Biochemist: The target is the HPr-rel-A system PqqD family peptide chaperone from Psychrosphaera.

Target sequence: MLKFRSNTVTRTHEGHGTYIYNIKLSETLFIPIDVETFFTALSSGVENKSELTEVIVQDLDCSEEHAMLAVDNTLNSLQQRALIES

Starting nanobody, numbered sequentially: QVQLQESGGGLVQAGGSLRLSCAASGRTDILSAMGWFRQAPGKEREFVAAVMLLGDKTYYADSVKGRFTISRDNAKNTVFLQMNSLKPEDTAVYYCAGSDALLIGISESEYDYWGKGTQVTVSS

Backbone model:
Amino acid sequence: MLKFRSNTVTRTHEGHGTYIYNIKLSETLFIPIDVETFFTALSSGVENKSELTEVIVQDLDCSEEHAMLAVDNTLNSLQQRALIES
Amino acid sequence: QVQLQESGGGLVQAGGSLRLSCAASGRTDILSAMGWFRQAPGKEREFVAAVMLLGDKTYYADSVKGRFTISRDNAKNTVFLQMNSLKPEDTAVYYCAGSDALLIGISESEYDYWGKGTQVTVSS
Repeated sequence: MLKFRSNTVTRTHEGHGTYIYNIKLSETLFIPIDVETFFTALSSGVENKSELTEVIVQDLDCSEEHAMLAVDNTLNSLQQRALIES
Repeated sequence: QVQLQESGGGLVQAGGSLRLSCAASGRTDILSAMGWFRQAPGKEREFVAAVMLLGDKTYYADSVKGRFTISRDNAKNTVFLQMNSLKPEDTAVYYCAGSDALLIGISESEYDYWGKGTQVTVSS
């Protein structure tokens, strides 16, 4: 299951997006509103990357190939920052 | 690999305008976001503006909202920063940055690709 770790804190600013940070590591990230469904899915947890890819293709109206790469790179970045479990 | 090259910097009087360009080359098909950071002498590099290349959303630092506009060409290989109503405190080296992830934020750690920078000097 892919999801945010319990020590990850999120704050949403209406009309701007969501800030995500790990209290322990003092890392801060910003999630644009355009990918809000991606963020919500990670908060609830997903079984595999393909669920996230479908969300991105739908929300951003992009090719599946580009969405798969963007999802892979995003998950790798979040893992390097210790923001997600997997 | 992605390479980023800035251009358009220079000397301008306060109240004036400049337009910066950032050309991406190499594997530009992997880019999901591009943006601009700046670094004044003796200061930390700070976020200026960013645009999602997937979804076309833009974001600005509070200090530049209403004065700066980030845009891109339809080919997604070039990003522009239109800087209006320039102030002496806008003087800095401006860096183009790129990400292959869906994250856009104020932290430079969210960007993996960087240009060498272009100098902008605003005289009073």

Structural biologist: All structures and binding changes here are computed predictions, not measurements.

Biochemist: The first trial changes the binder's leucine 103 and serine 109, both in CDR3, to alanine. Is this predicted to be the better binder?

Structural biologist: No, predicted worse. Leu103 rests against the target's Leu29, Thr74 and Leu78, whereas alanine reaches only Leu29. Position 109 keeps its backbone hydrogen bond to target Arg81, so lost hydrophobic packing is the likelier cause. The starting design remains the parent, the best so far.

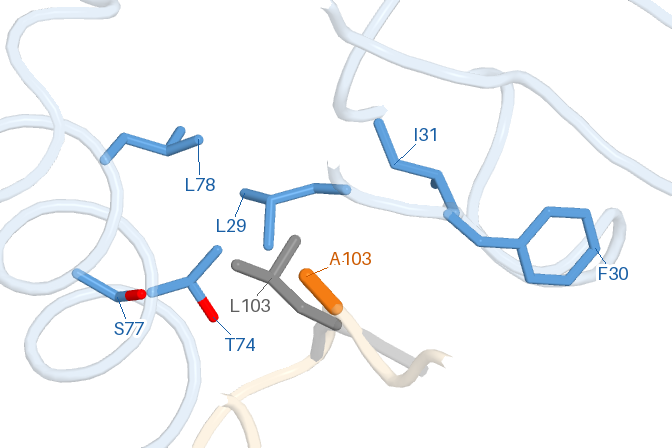
Leucine 103 to alanine near target Leu29, Thr74 and Leu78, with the old side chain gray, the new one orange and target residues blue. In every panel, a dashed line is a polar contact in that particular model; the description keeps to bonds found in a majority of the models.

Biochemist: How do aspartate 100 to threonine, alanine 101 to glycine, glycine 105 to serine and glutamate 110 to aspartate look?

Structural biologist: Unremarkable, with predicted binding about unchanged, so the parent stays. Residue 110 leaves target Leu29 and Phe30 for a hydrogen bond to Ser77 and a salt bridge with Arg81. Thr100 still bonds to target Asn73, but Gly101 loses packing. Gains and losses may cancel.

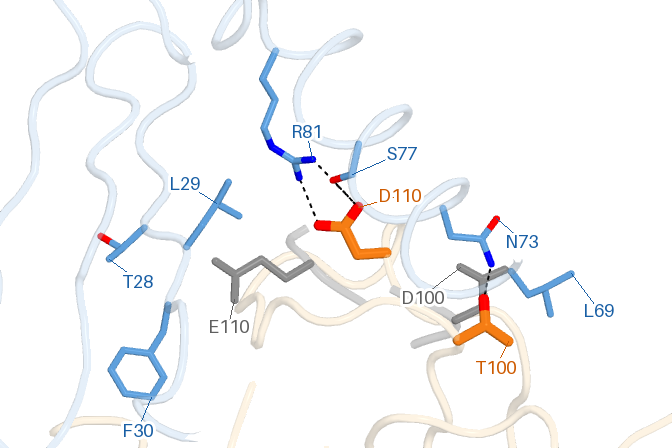
Glutamate 110 to aspartate and aspartate 100 to threonine, near target Asn73, Ser77 and Arg81.

Biochemist: Do leucine 54 to phenylalanine and glycine 55 to glutamine, in CDR2, improve binding?

Structural biologist: No, a predicted regression. Phe54 meets the same target residues as leucine, Leu60, Cys62 and His66, and Gln55 also reaches Leu60. However, the binder's Lys57, Tyr59 and Leu102 lose contacts, perhaps because the added bulk shifts the fit.

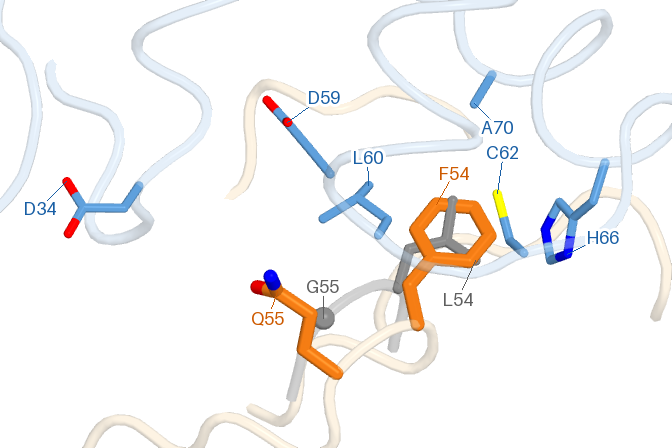
Leucine 54 to phenylalanine and glycine 55 to glutamine, near target Leu60, Cys62 and His66.

Biochemist: Is binding predicted to be better with serine 32 to threonine, glycine 55 to alanine, tyrosine 59 to arginine and leucine 102 to serine?

Structural biologist: No, predicted far worse, with no reliable placement on the target. The parent's Leu102 sits among target Val35, Phe38, Ile56 and Ala70, while its Tyr59 lies against target Phe30 and Pro32. Serine and arginine probably suit those nonpolar surfaces poorly, though their effects cannot be separated.

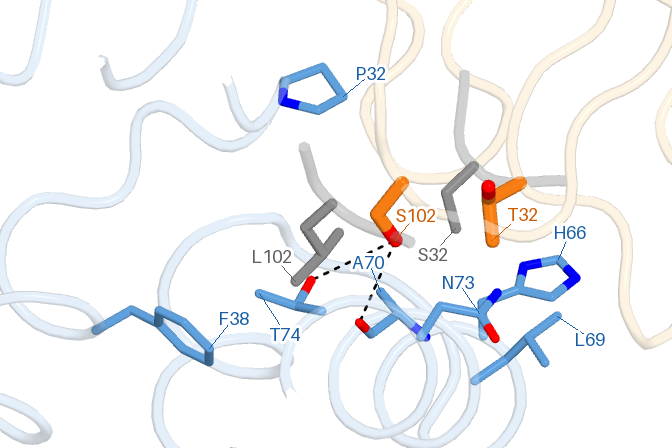
Leucine 102 to serine and serine 32 to threonine, near target Phe38, His66 and Ala70.

Biochemist: How does aspartate 29 to leucine with leucine 102 to asparagine look?

Structural biologist: Very poor; predicted binding deteriorates sharply, and the pose is uncertain. Binder Asp29 bonds to target His66 through its backbone, which leucine could also do. Suspicion therefore falls on Asn102, roughly leucine's size but polar.

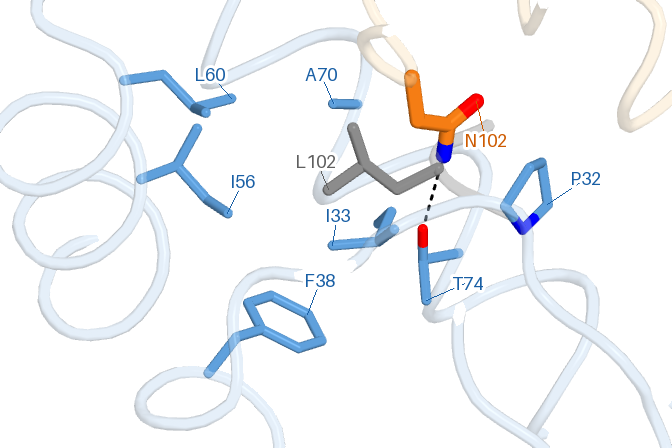
Leucine 102 to asparagine, near target Phe38, Ile56 and Ala70.

Biochemist: Do isoleucine 30 to proline and serine 32 to methionine, in CDR1, represent an improvement?

Structural biologist: No, a predicted regression. Previously marginal, these positions now press against target Leu69 and Ala70, respectively. But binder Leu31 loses its backbone hydrogen bond to target His66, and binder Leu54 leaves target Cys62 and His66. Proline's rigidity or methionine's bulk may displace the loops.

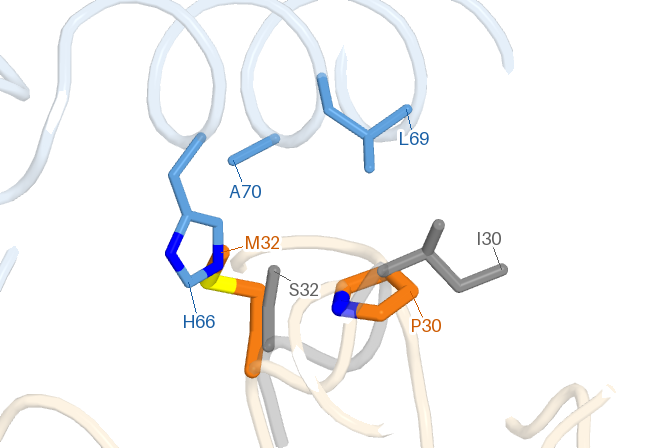
Serine 32 to methionine and isoleucine 30 to proline, near target His66, Leu69 and Ala70.

Biochemist: Are aspartate 29 to isoleucine, leucine 54 to valine, leucine 102 to lysine and isoleucine 104 to phenylalanine predicted to make a better binder?

Structural biologist: No, predicted far worse, without a trustworthy complex to inspect. Burying lysine's charge in Leu102's hydrophobic pocket would probably be costly, although replacing the binder's Leu54 and Ile104 may disturb packing too.

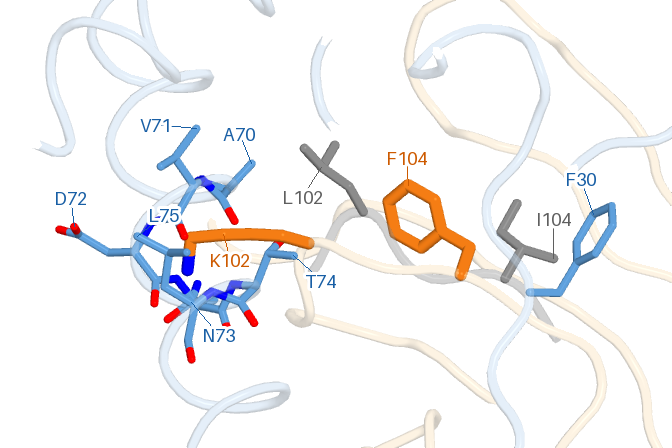
Leucine 102 to lysine and isoleucine 104 to phenylalanine, laid onto the parent's pose near target Phe30, Ala70 and Thr74.

Biochemist: How do aspartate 29 to serine, leucine 103 to glycine, serine 107 to valine and serine 109 to glycine look?

Structural biologist: Very poor; predicted binding falls steeply, and no dependable pose emerges. Glycine at 103 removes the side chain that meets target Leu29, Thr74 and Leu78, and two new glycines may also loosen CDR3.

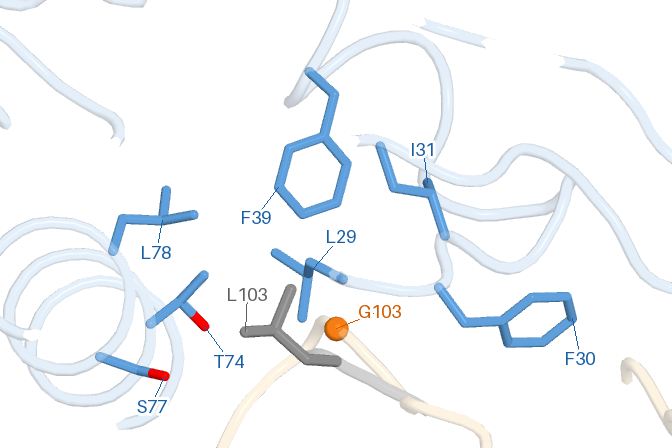
Leucine 103 to glycine, near target Leu29, Thr74 and Leu78.

Biochemist: Do serine 32 to proline, lysine 57 to glycine, tyrosine 59 to tryptophan and leucine 102 to phenylalanine improve binding?

Structural biologist: No, a predicted regression. Phe102 still occupies the pocket, touching target Val35, Ile56, Leu60 and Ala70. But Trp59 lacks tyrosine's hydrogen bond to the target's Ile33 backbone, and binder Leu31 and Leu54 lose contacts, so the cost may lie outside the pocket.

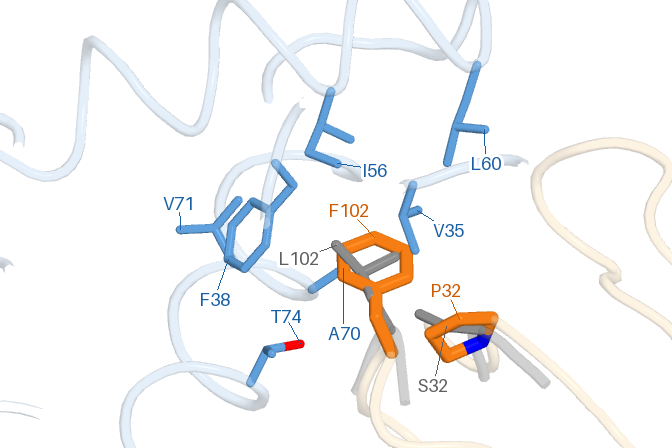
Leucine 102 to phenylalanine and serine 32 to proline, near target Val35, Ile56 and Ala70.

Biochemist: Is tyrosine 59 to leucine with glutamate 110 to arginine predicted to bind better?

Structural biologist: No, predicted worse. Leu59 only grazes target Phe30 and Pro32, where the ring lay. Arg110 gives up glutamate's hydrogen bond to the target's Phe30 backbone and brings positive charge near Arg81, which probably repels it.

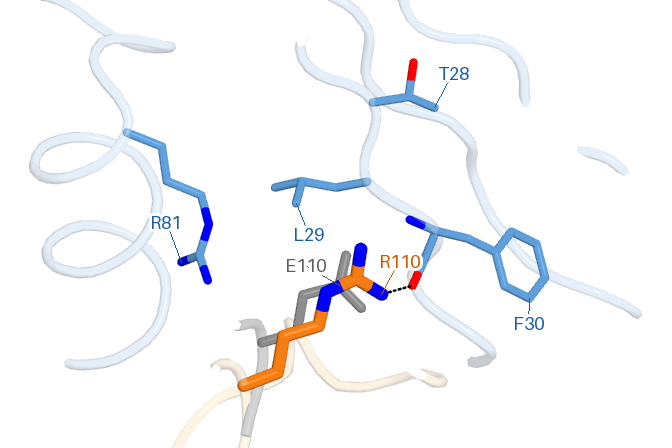
Glutamate 110 to arginine, near target Leu29, Phe30 and Arg81.

Biochemist: How do methionine 52 to phenylalanine, lysine 57 to glutamate, alanine 101 to glycine and serine 107 to arginine look?

Structural biologist: Promising: predicted binding improves, and this becomes the parent. Phe52 keeps methionine's contact with target Pro32 and adds Val35. Glu57 bonds to the target's Ile33 backbone, despite the like charge of nearby Asp34. Where serine hardly made contact, Arg107 reaches target Glu27 and the Leu25 backbone. Together these gains seem to outweigh Gly101's lost packing.

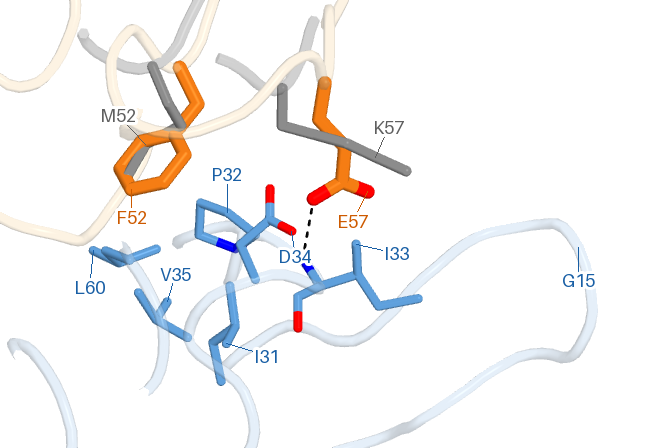
Lysine 57 to glutamate and methionine 52 to phenylalanine, near target Pro32, Ile33, Asp34 and Val35.

Biochemist: Do isoleucine 30 to phenylalanine, leucine 103 to phenylalanine, isoleucine 106 to valine and serine 109 to alanine improve on that parent?

Structural biologist: No, a large predicted regression. Binder Phe30 gains contacts, but residue 103 trades target Phe39 and Leu78 for Ser77, and the shorter Val106 loses target Phe30. The binder's Glu57, Asp100 and Arg107 also lose hydrogen bonds. Perhaps a ring cannot settle where Leu103 does, but no single replacement can be blamed.

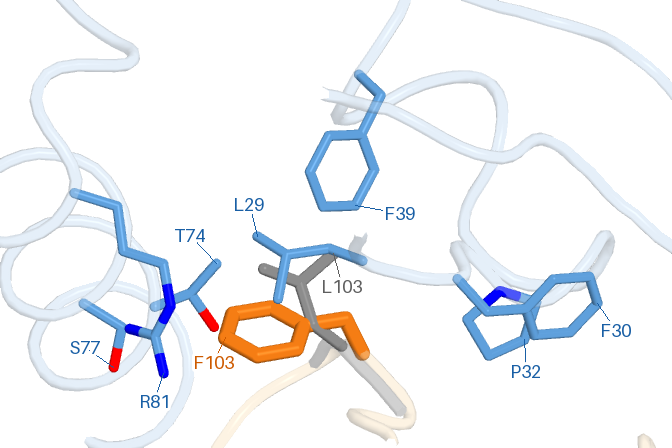
Leucine 103 to phenylalanine, near target Leu29, Phe39, Thr74 and Ser77.

Biochemist: Is serine 32 to asparagine with glycine 105 to serine predicted to bind better?

Structural biologist: Yes, predicted better, and both carry forward. Asn32 bonds to target His66 as serine did, and Ser105 only brushes the target. Binder Asp112 gains a hydrogen bond to target Asn73, but the contacts don't clearly explain the improvement.

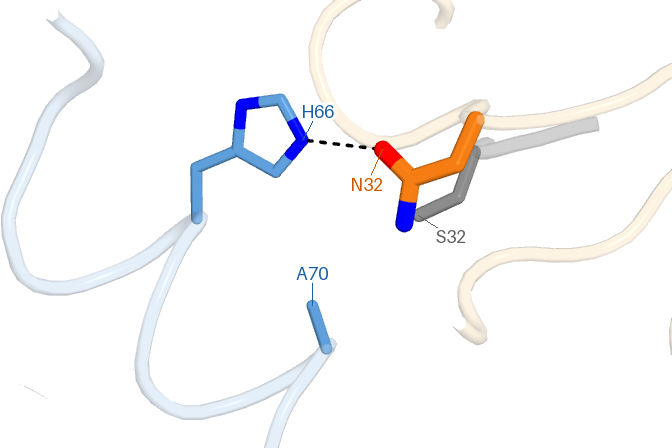
Serine 32 to asparagine, near target His66 and Ala70.

Biochemist: How do glycine 55 to lysine and glycine 101 to aspartate look?

Structural biologist: Poor; predicted binding deteriorates. Both add contacts, Lys55 with target Asp34 and Leu60, and Asp101 with target Asn73, Thr74 and Ser77. Yet binder Arg27 loses its salt bridge to target Glu65, and binder Ile30 leaves target Leu69. Filling these gaps may push CDR1 away.

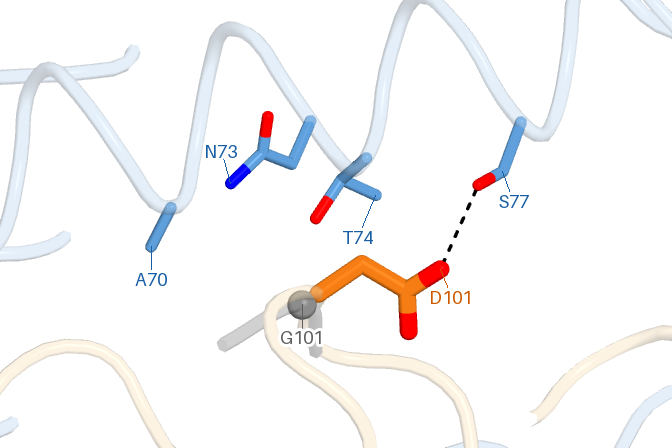
Glycine 101 to aspartate, near target Asn73, Thr74 and Ser77.

Biochemist: Do aspartate 100 to phenylalanine, leucine 102 to aspartate, arginine 107 to tyrosine and serine 109 to glycine represent an improvement?

Structural biologist: No, a large predicted regression, with the binder's placement unresolved. Asp102 would put a charge in the nonpolar pocket, and tyrosine cannot keep Arg107's salt bridge with target Glu27. Both plausibly contribute.

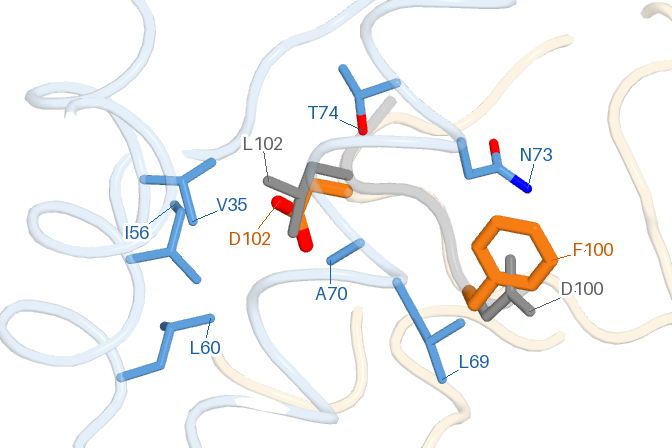
Leucine 102 to aspartate and aspartate 100 to phenylalanine, laid onto the parent's pose near target Val35, Ile56 and Asn73.

Biochemist: Is aspartate 100 to leucine with leucine 102 to tyrosine predicted to bind better?

Structural biologist: Yes, predicted better, and both are kept. Tyr102 gives up target Ile56 but retains Val35, Phe38, Ala70 and the backbone hydrogen bond to Thr74, so the pocket apparently accepts a ring. Leu100 packs against target Asn73 instead of bonding to it, while Gly101's backbone gains a hydrogen bond there. Either replacement could be responsible.

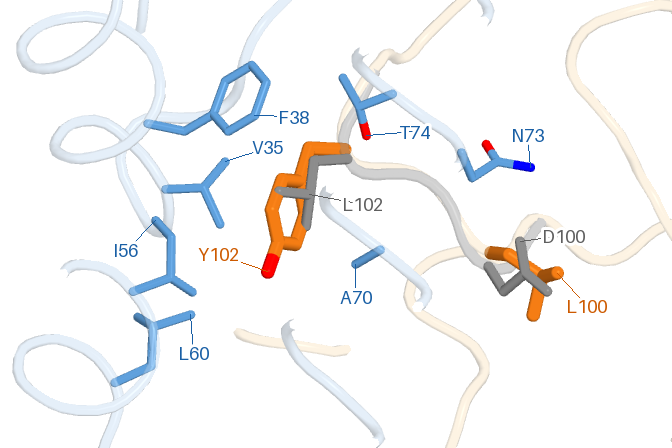
Leucine 102 to tyrosine and aspartate 100 to leucine, near target Val35, Phe38, Ala70 and Asn73.

Biochemist: Which design is best overall?

Structural biologist: That one, predicted to bind far better than the start, with a confidently modelled interface. It carries Asn32, Phe52, Glu57, Leu100, Gly101, Tyr102, Ser105 and Arg107.

Final sequence: QVQLQESGGGLVQAGGSLRLSCAASGRTDILNAMGWFRQAPGKEREFVAAVFLLGDETYYADSVKGRFTISRDNAKNTVFLQMNSLKPEDTAVYYCAGSLGYLISIRESEYDYWGKGTQVTVSS

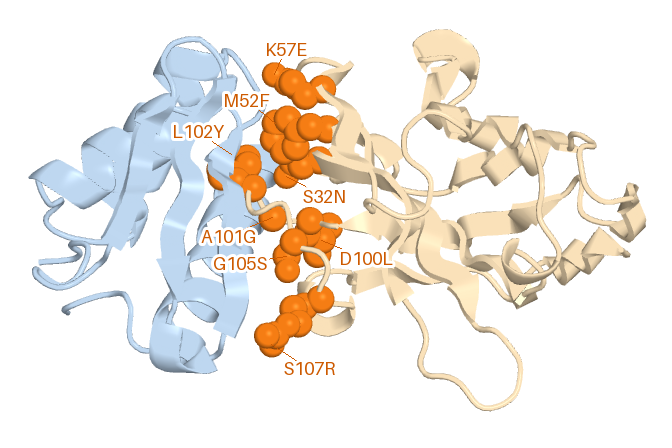
The final complex, target pale blue and binder pale orange, with side chains that differ from the start as orange spheres.

Biochemist: What does this target want from a binder?

Structural biologist: The predictions favor a hydrophobic center in CDR3: leucine or tyrosine at 102 against target Val35, Phe38 and Ala70, and leucine at 103 against target Thr74 and Leu78. Beside it, binder Ile104 and aromatic residues at 52 and 59 cover target Phe30 and Pro32. Around the edge, they favor a hydrogen-bonding residue at 32 for target His66, and complementary charges: binder Arg27, Arg107 and Glu110 opposite target Glu65, Glu27 and Arg81, respectively.

They disfavor designs with small polar or charged residues at 102, a smaller or aromatic residue at 103, positive charge at 110, or added bulk at 55. Since every trial combines replacements, these preferences remain inferences.